User: How does this starting minibinder sit on its target, a flavodoxin-like domain-containing protein from Bacillota?

Target: MKDVLCIYYSRTGKTKQAMEEVALALDAELVEITDGQDRSGFSGFMLSGMEAMRRSTRPLKPFETERNLENYRLVVLGTPVWAGRCSSVIRALLKRRGLEMKRVAYLLTRDSDKRYEEIYDQMDQYVSKPRIAAGSVRVGDVGYAFWRDKFIQEVKAFLG

Starting binder: MDEKDLKEMEKLFKKLIKKANKKKLNKKNQEKFLLLFEFMKNDSGLRNYFEKKYGKKYKKFLKTVKKIKKKKKKK

Predicted starting complex, target first:
């Protein structure tokens, strides 16, 4: 059984790519979650932003993990940035299950040059102990691999 | 943002300005104004594009956002 769980939501596949790479590097269990809402196209882009601005959430579809969330040494949360906040799907997970997570780390995927590091503190509000590491990456950017690897090394330093 | 998404954003921007000029902004449309502002706030290229292309409409947009934010602070 794996000691690290990576959970993510991805609208366009960018967060999925980043989290697949991180999970492989950490030898972690990888789980995609969703609420089932279609967020494709420009209307989906606007919906995603509106939900984030409102901090609104929808019920998650059921998902399976090999262990109870409290039994992982670390839960790594992957989320796109929507309107300066985490996705509404990851917010829903944090609101309902965040206190079950022993320790957390965050990986943000963004579409602009702004890094959105203020989101780390926003996500910390849902968990009992602050994150052990956080990263902000832009998939397809020339600096992507550097920032992804920096995040992985910060997590590995925690894990020992 | 790709060219398709930008054109859709321009359509929405113009529609919202038209509604603001007619004083027909419901709560949902006010939220769309705030969302467009958030996108432009975080992307100087996008902001500069709208300012240059739309001029007076862009100034009206900023005024309307300011009005909406002022109303929300009272609540």
């Amino acid at each position: 059984m794996k000691d690290v769980l990576c959970i993510y939501y991805s609208r366009t596949g960018k967060t999925k790519q980043a989290m697949e790479e991180v999970a492989l590097a950490l030898d972690a269990e990888l789980v995609e979650i969703t609420d089932g809402q279609d967020r494709s196209g420009f209307s989906g882009f606007m919906l995603s932003g509106m939900e984030a601005m409102r901090r609104s959430t929808r019920p998650l579809k059921p998902f399976e993990t090999e262990r109870n969330l409290e039994n992982y040494r670390l839960v790594v949360l992957g989320t796109p940035v929507w309107a300066g906040r985490c996705s509404s799907v990851i917010r829903a997970l944090l609101k309902r299950r965040g206190l079950e997570m022993k320790r957390v780390a965050y990986l943000l995927t963004r579409d602009s040059d702004k890094r959105y590091e203020e989101i780390y503190d926003q996500m910390d509000q849902y968990v009992s102990k602050p994150r052990i590491a956080a990263g902000s990456v832009r998939v397809g950017d020339v600096g992507y691999a550097f920032w992804r690897d920096k995040f992985i090394q910060e997590v590995k330093a925690f894990l020992g | 943002m790709d060219e398709k998404d930008l054109k859709e954003m321009e359509k929405l921007f113009k529609k919202l300005i038209k509604k603001a000029n007619k004083k027909k902004l419901n709560k949902k449309n006010q939220e769309k104004f705030l969302l467009l502002f958030e996108f432009m706030k975080n992307d100087s290229g996008l902001r500069n594009y709208f300012e240059k292309k739309y001029g007076k409409k862009y100034k009206k947009f900023l005024k309307t956002v300011k009005k909406i934010k002022k109303k929300k602070k009272k609540k």

Reply: Two binder helices cover a largely hydrophobic, helical patch. On the first, Asp5, Glu8 and Met9 surround the target's Phe42, and Leu12 meets its Met46. On the second, Leu35 nestles among the target's Met46, Gly49, Met50 and Met53, Phe39 rests on its Phe45, and Glu31 forms a salt bridge with its Arg54. All structures and outcomes here are computed by a prediction model, so real binding may differ.

User: What does Phe39Asp do to the binder?

Reply: Predicted binding is about the same. Aspartate still lies against the target's Phe45, so the aromatic ring seems dispensable. The starting design remains the baseline, the best so far, on which each mutant is built.

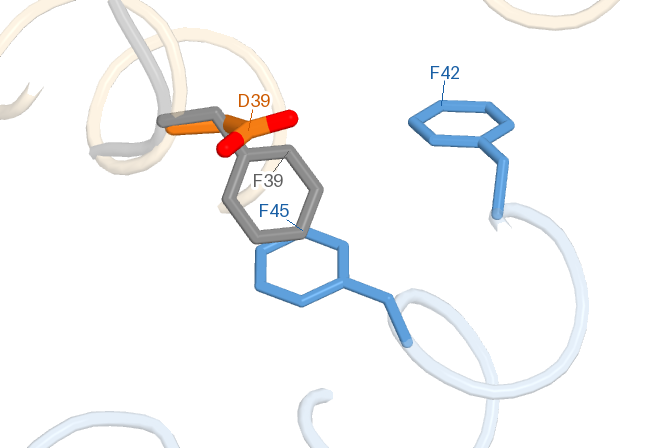
Phe39Asp beside the target's Phe42 and Phe45, with the old side chain gray, the new one orange and target residues blue. Here and below, any dashes link polar atoms that lie close in one sampled model; only those that persist from model to model count as bonds in the text.

User: And Leu36Asp?

Reply: It is expected to hurt badly. Leu36 has no steady target contact here, yet the mutant cannot be placed with confidence. The contacts don't explain this, though the leucine may support the binder's own fold.

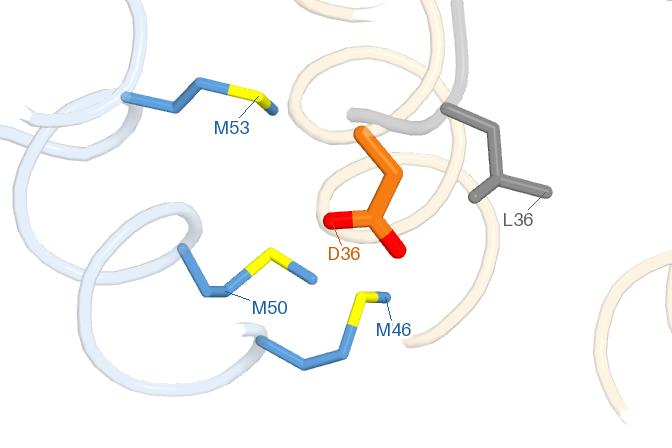
Leu36Asp with the target's Met46, Met50 and Met53.

User: What about Leu12Phe/Leu35Asn?

Reply: This mutant is far less likely to bind, by the model, and has no reliable pose. Both leucines touch the target's Met46, and Leu35 also reaches Gly49, Met50 and Met53. A bulky ring or a polar amide could each disturb that packing.

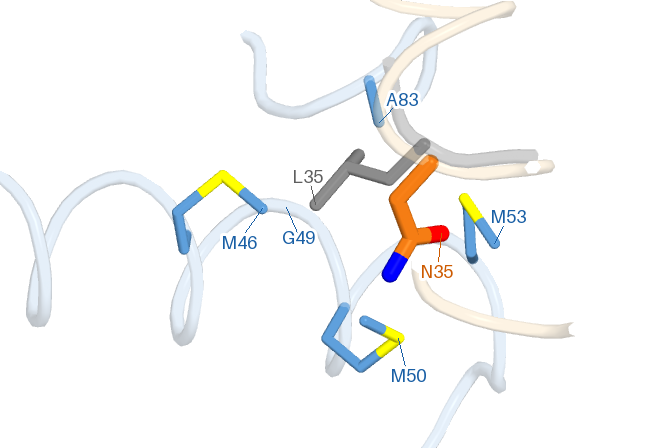
Leu35Asn amid the target's Met46, Gly49, Met50 and Met53.

User: How does Lys28Leu fare?

Reply: It is predicted to boost binding and becomes the baseline. The lysine makes no lasting contact, whereas leucine reaches the target's Met50, plausibly extending the hydrophobic interface. The binder's Asp5 and Glu8 also gain hydrogen bonds, to the target's Phe42 backbone and Ser43 respectively.

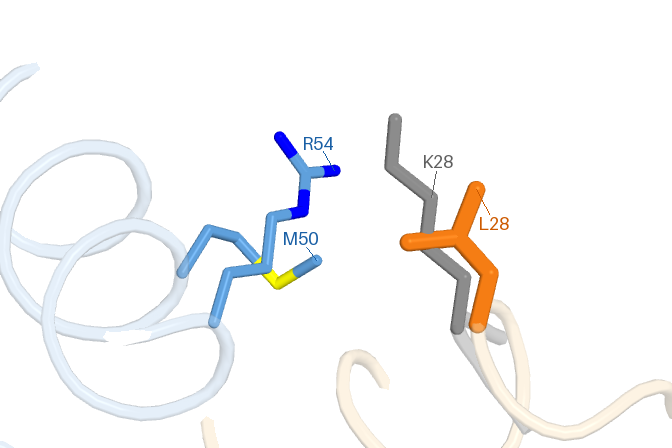
Lys28Leu near the target's Met50 and Arg54.

User: What happens with Asp5Glu/Leu12Lys?

Reply: The pair is expected to hurt. Glu5 keeps the hydrogen bond to the target's Phe42 backbone but stops packing against Gly41 and Phe42. Lys12 keeps Phe42 and loses Met46. Thinner packing may be the cause, though neither change can be singled out.

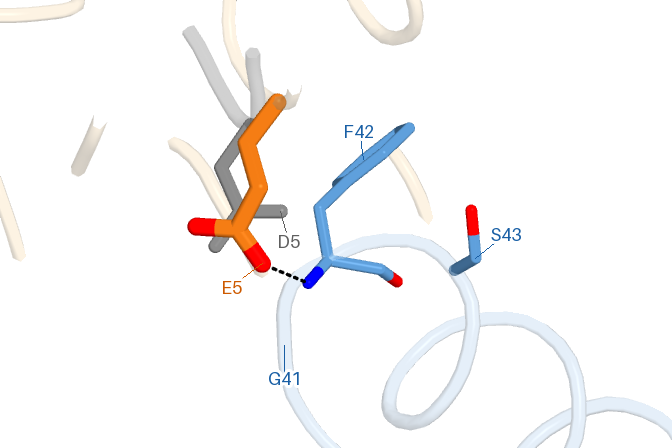
Asp5Glu beside the target's Gly41, Phe42 and Ser43.

User: And Lys32Phe?

Reply: The model makes binding less likely. Phenylalanine touches the target's Met46 and Met50 just as lysine does, but the binder's Asp5 and Glu8 lose their hydrogen bonds. The rigid ring may fit less easily than a flexible chain.

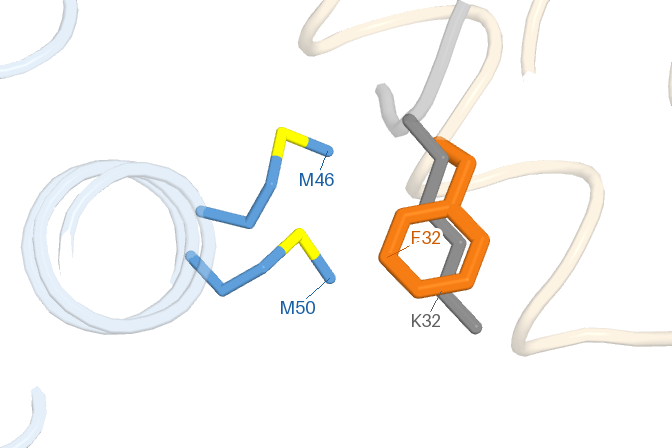
Lys32Phe with the target's Met46 and Met50.

User: What does Glu38Gln do?

Reply: It leaves predicted binding essentially level, so it isn't kept. Glutamate only grazes the target's Phe45, while glutamine settles against it. Removing the charge apparently isn't enough to matter.

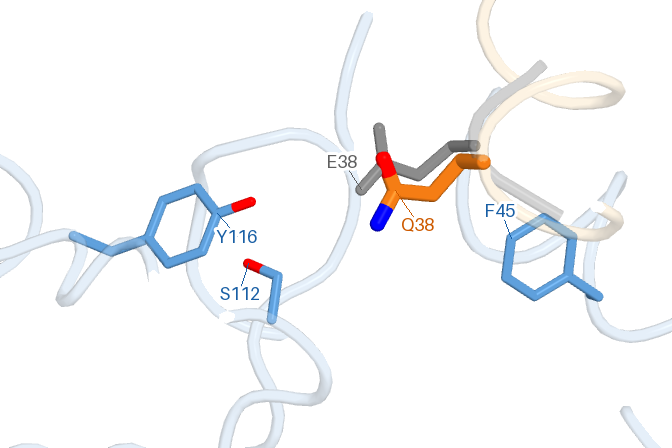
Glu38Gln near the target's Phe45, Ser112 and Tyr116.

User: How about Leu35Glu?

Reply: It is predicted to diminish binding sharply, leaving no dependable pose. Leucine sits among the target's Met46, Gly49, Met50 and Met53. A carboxylate there would probably shed its water without finding a polar partner in return.

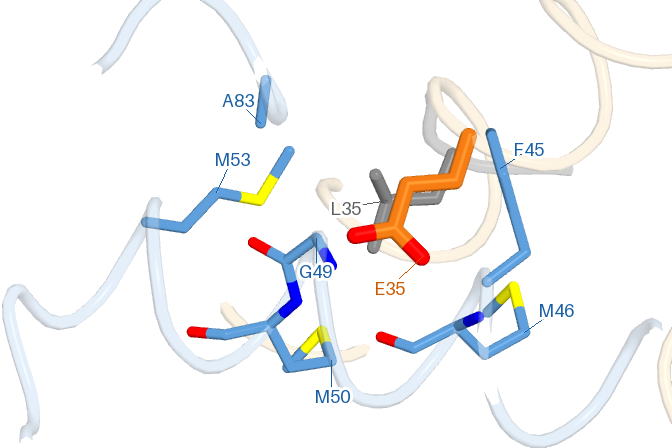
Leu35Glu amid the target's Met46, Gly49, Met50 and Met53.

User: And Met9Trp?

Reply: Binding becomes much less likely, by the model. Methionine touches only the target's Phe42, and tryptophan adds Phe45 and Met46. However, the binder's Asp5 loses its hold on Gly41 and Phe42, so the large ring may cover more surface while spoiling the fit.

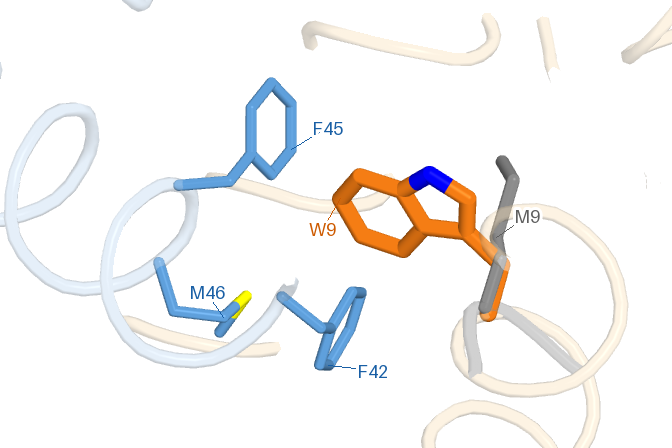
Met9Trp with the target's Phe42, Phe45 and Met46.

User: What about Met9Leu?

Reply: It is expected neither to help nor to hurt, and the baseline stays. Leucine keeps the contact with the target's Phe42. As the pose shifts, the binder's Asp5 lets go here too, but its Asn42 gains hydrogen bonds to the target's Ser112 and Lys114, perhaps compensating.

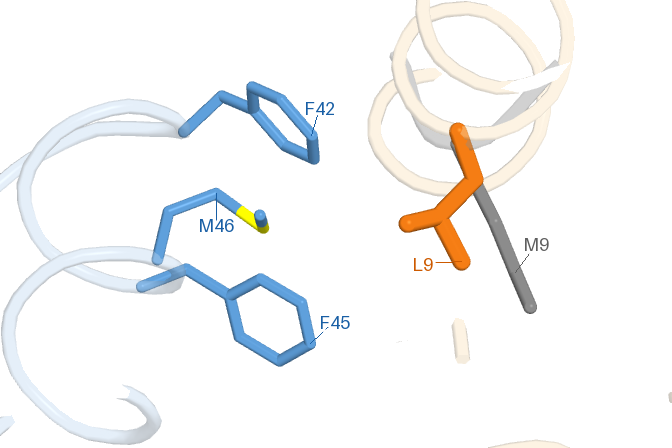
Met9Leu with the target's Phe42, Phe45 and Met46.

User: What comes of Glu8Lys/Glu31Arg?

Reply: Together they are expected to hurt severely, and the pose becomes uncertain. In the baseline, Glu8 hydrogen-bonds to the target's Ser43 and Glu31 leans on its Met53. Arg31 might be repelled by the nearby target Arg54, but either charge reversal could be responsible.

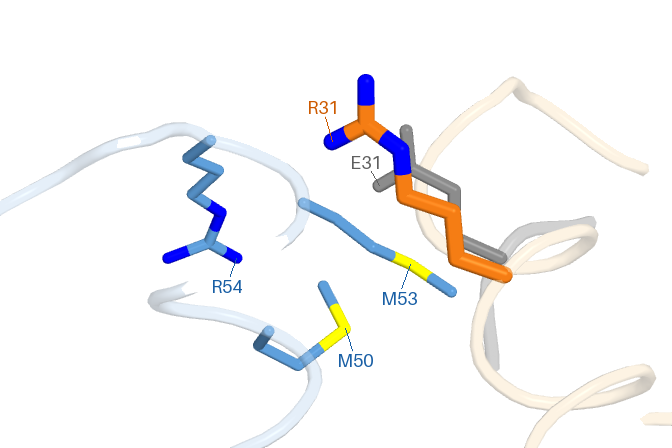
Glu31Arg near the target's Met50, Met53 and Arg54.

User: And Leu36Gln?

Reply: The change is predicted to diminish binding greatly. In this baseline Leu36 touches the target's Phe42. Glutamine loses that contact, the binder moves, and its Asp5 and Glu8 give up their hydrogen bonds. With aspartate also faring poorly, the position seems to need a nonpolar side chain.

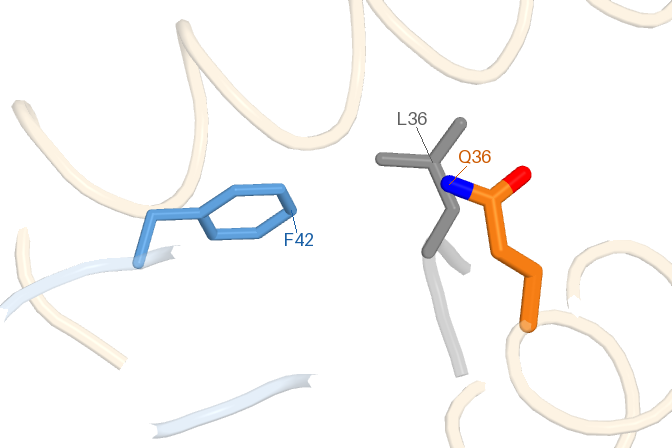
Leu36Gln beside the target's Phe42.

User: How does Phe39Tyr fare?

Reply: It is about as likely to bind as the baseline, by the model, and isn't adopted. Tyrosine stays on the target's Phe45 and adds a hydrogen bond to its backbone, but loses Phe42. As with aspartate, the position looks tolerant.

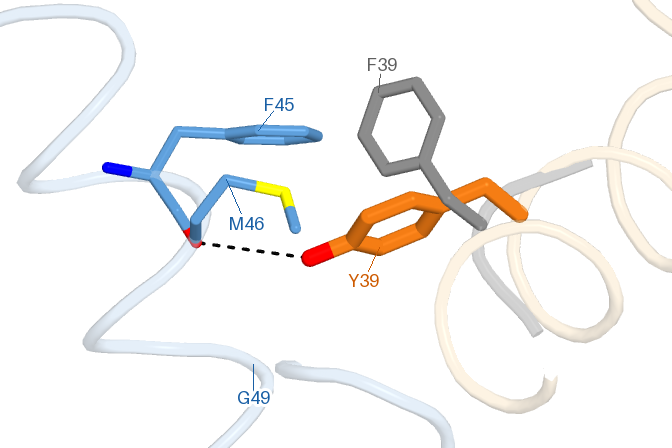
Phe39Tyr near the target's Phe45, Met46 and Gly49.

User: What about Asp5Thr?

Reply: It is expected to help, and this mutant is the new baseline. Threonine trades aspartate's backbone hydrogen bond and Gly41 contact for packing on both Phe42 and Phe45 of the target. Its uncharged, methyl-bearing side chain probably suits those rings. The pose shifts, so the binder's Asn42 hydrogen-bonds to the target's Lys114, while Leu28 leaves the target's Met50.

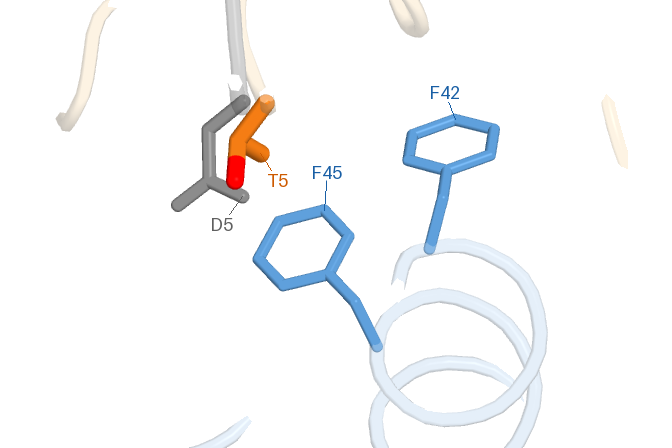
Asp5Thr beside the target's Phe42 and Phe45.

User: And Lys32Gly?

Reply: By the model, it is far less likely to bind. Lysine lies against the target's Met46, and glycine has no side chain to replace it. The binder's Leu12 and Glu31 each lose a contact too. Glycine may also loosen the helix.

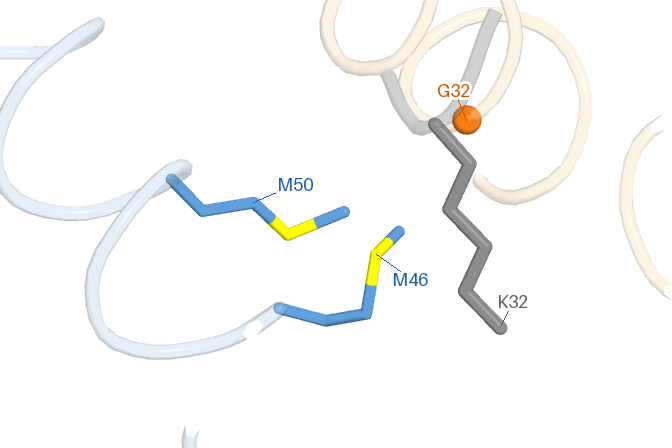
Lys32Gly with the target's Met46 and Met50.

User: What does Glu8Ile/Leu35Tyr do?

Reply: It is predicted to diminish binding steeply, with no trustworthy pose. Glu8 rests on the target's Phe42, and Leu35 fills the space by its Gly49. Tyrosine may be too large for that space, although Ile8 could contribute.

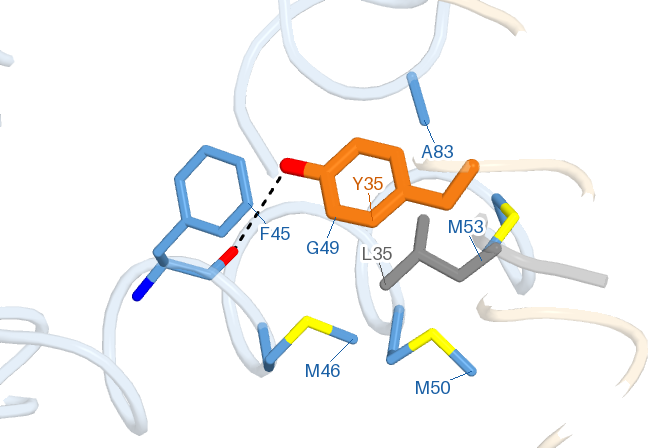
Leu35Tyr amid the target's Met46, Gly49, Met50 and Met53.

User: And Glu31Met/Leu35Met?

Reply: These changes are expected to hurt a great deal. Met35 touches the same target residues as leucine. Met31 packs against the target's Met50, Met53 and Arg54, but cannot form glutamate's salt bridge to Arg54. Losing that bridge or leucine's branched shape could explain the result.

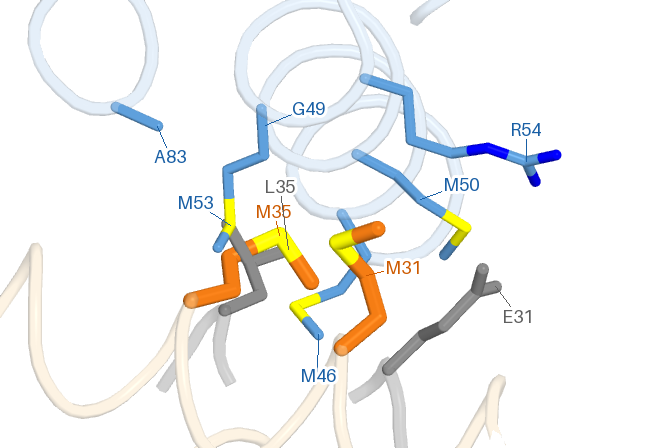
Glu31Met/Leu35Met with the target's Met46, Gly49, Met50, Met53 and Arg54.

User: What happens with Met9Leu/Glu38Ile?

Reply: The pair is predicted to boost binding, and both changes enter the baseline. Position 9 switches from the target's Phe45 to its Phe42. Isoleucine packs against the target's Met53 and Ala83, nonpolar neighbors that glutamate only brushes. Met9Leu alone is neutral on an earlier baseline, which hints at Ile38, but that change is never tested separately.

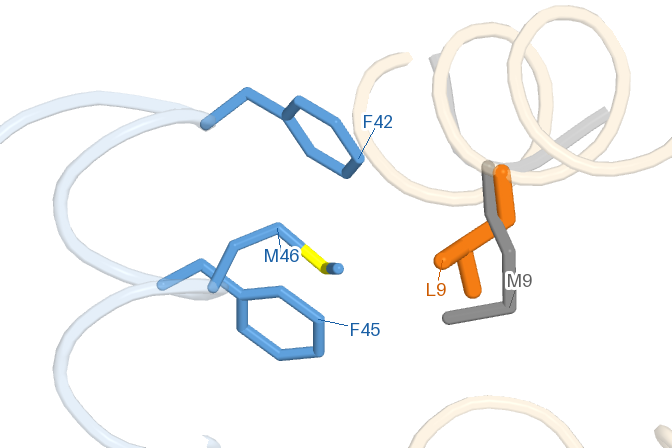
Met9Leu with the target's Phe42, Phe45 and Met46.

User: And Glu10Gln/Lys32Met?

Reply: Predicted binding hardly moves, so the baseline stands. Neither residue at position 10 has a steady target contact, and Met32 skims the target's Met46 and Met50 as lysine does. A long, flexible chain seems sufficient there, charged or not.

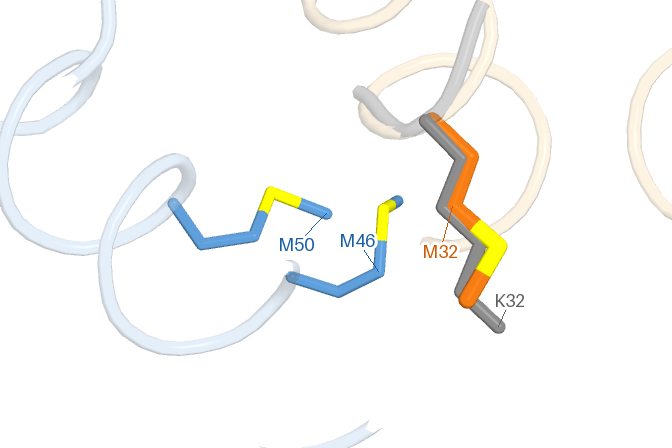
Lys32Met with the target's Met46 and Met50.

User: Which design comes out best overall?

Reply: The one carrying Asp5Thr/Met9Leu/Lys28Leu/Glu38Ile. By the model, it is far more likely to bind than the start, and its interface is confidently predicted.

Final binder: MDEKTLKELEKLFKKLIKKANKKKLNKLNQEKFLLLFIFMKNDSGLRNYFEKKYGKKYKKFLKTVKKIKKKKKKK

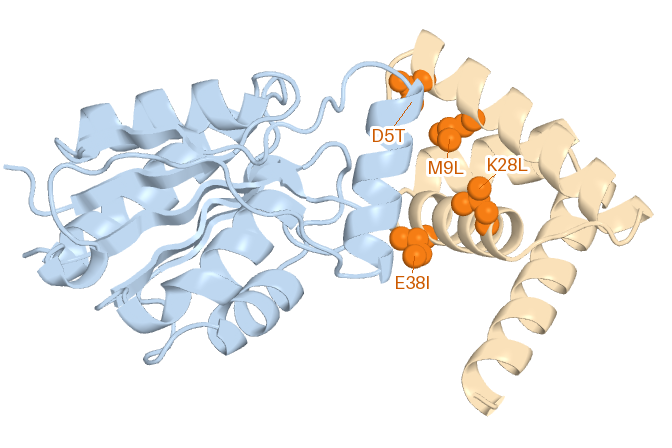
The final complex, with the target pale blue, the binder pale orange and side chains that differ from the start as orange spheres.

User: What does this target want from a binder?

Reply: The predictions favor compact, mostly nonpolar side chains over its phenylalanines and methionines. The binder's Leu35 is central, sitting among the target's Met46, Gly49, Met50 and Met53, and every mutant replacing it fares much worse, though only glutamate is tested alone. Thr5, Leu9 and Leu12 cover the target's Phe45, Phe42 and Met46 respectively, and Ile38 meets its Met53 and Ala83. Leucine is also favored at binder positions 28 and 36, although neither keeps a steady contact in the final pose.

Polar contacts border this patch: the binder's Glu31 pairs with the target's Arg54, and its Asn42 hydrogen-bonds to the target's Ser112 and Lys114. Binder position 39 is forgiving, while 32 seems to prefer a long, flexible chain. The predictions argue against charge at 35, polar residues at 36, tryptophan at 9, and phenylalanine or glycine at 32.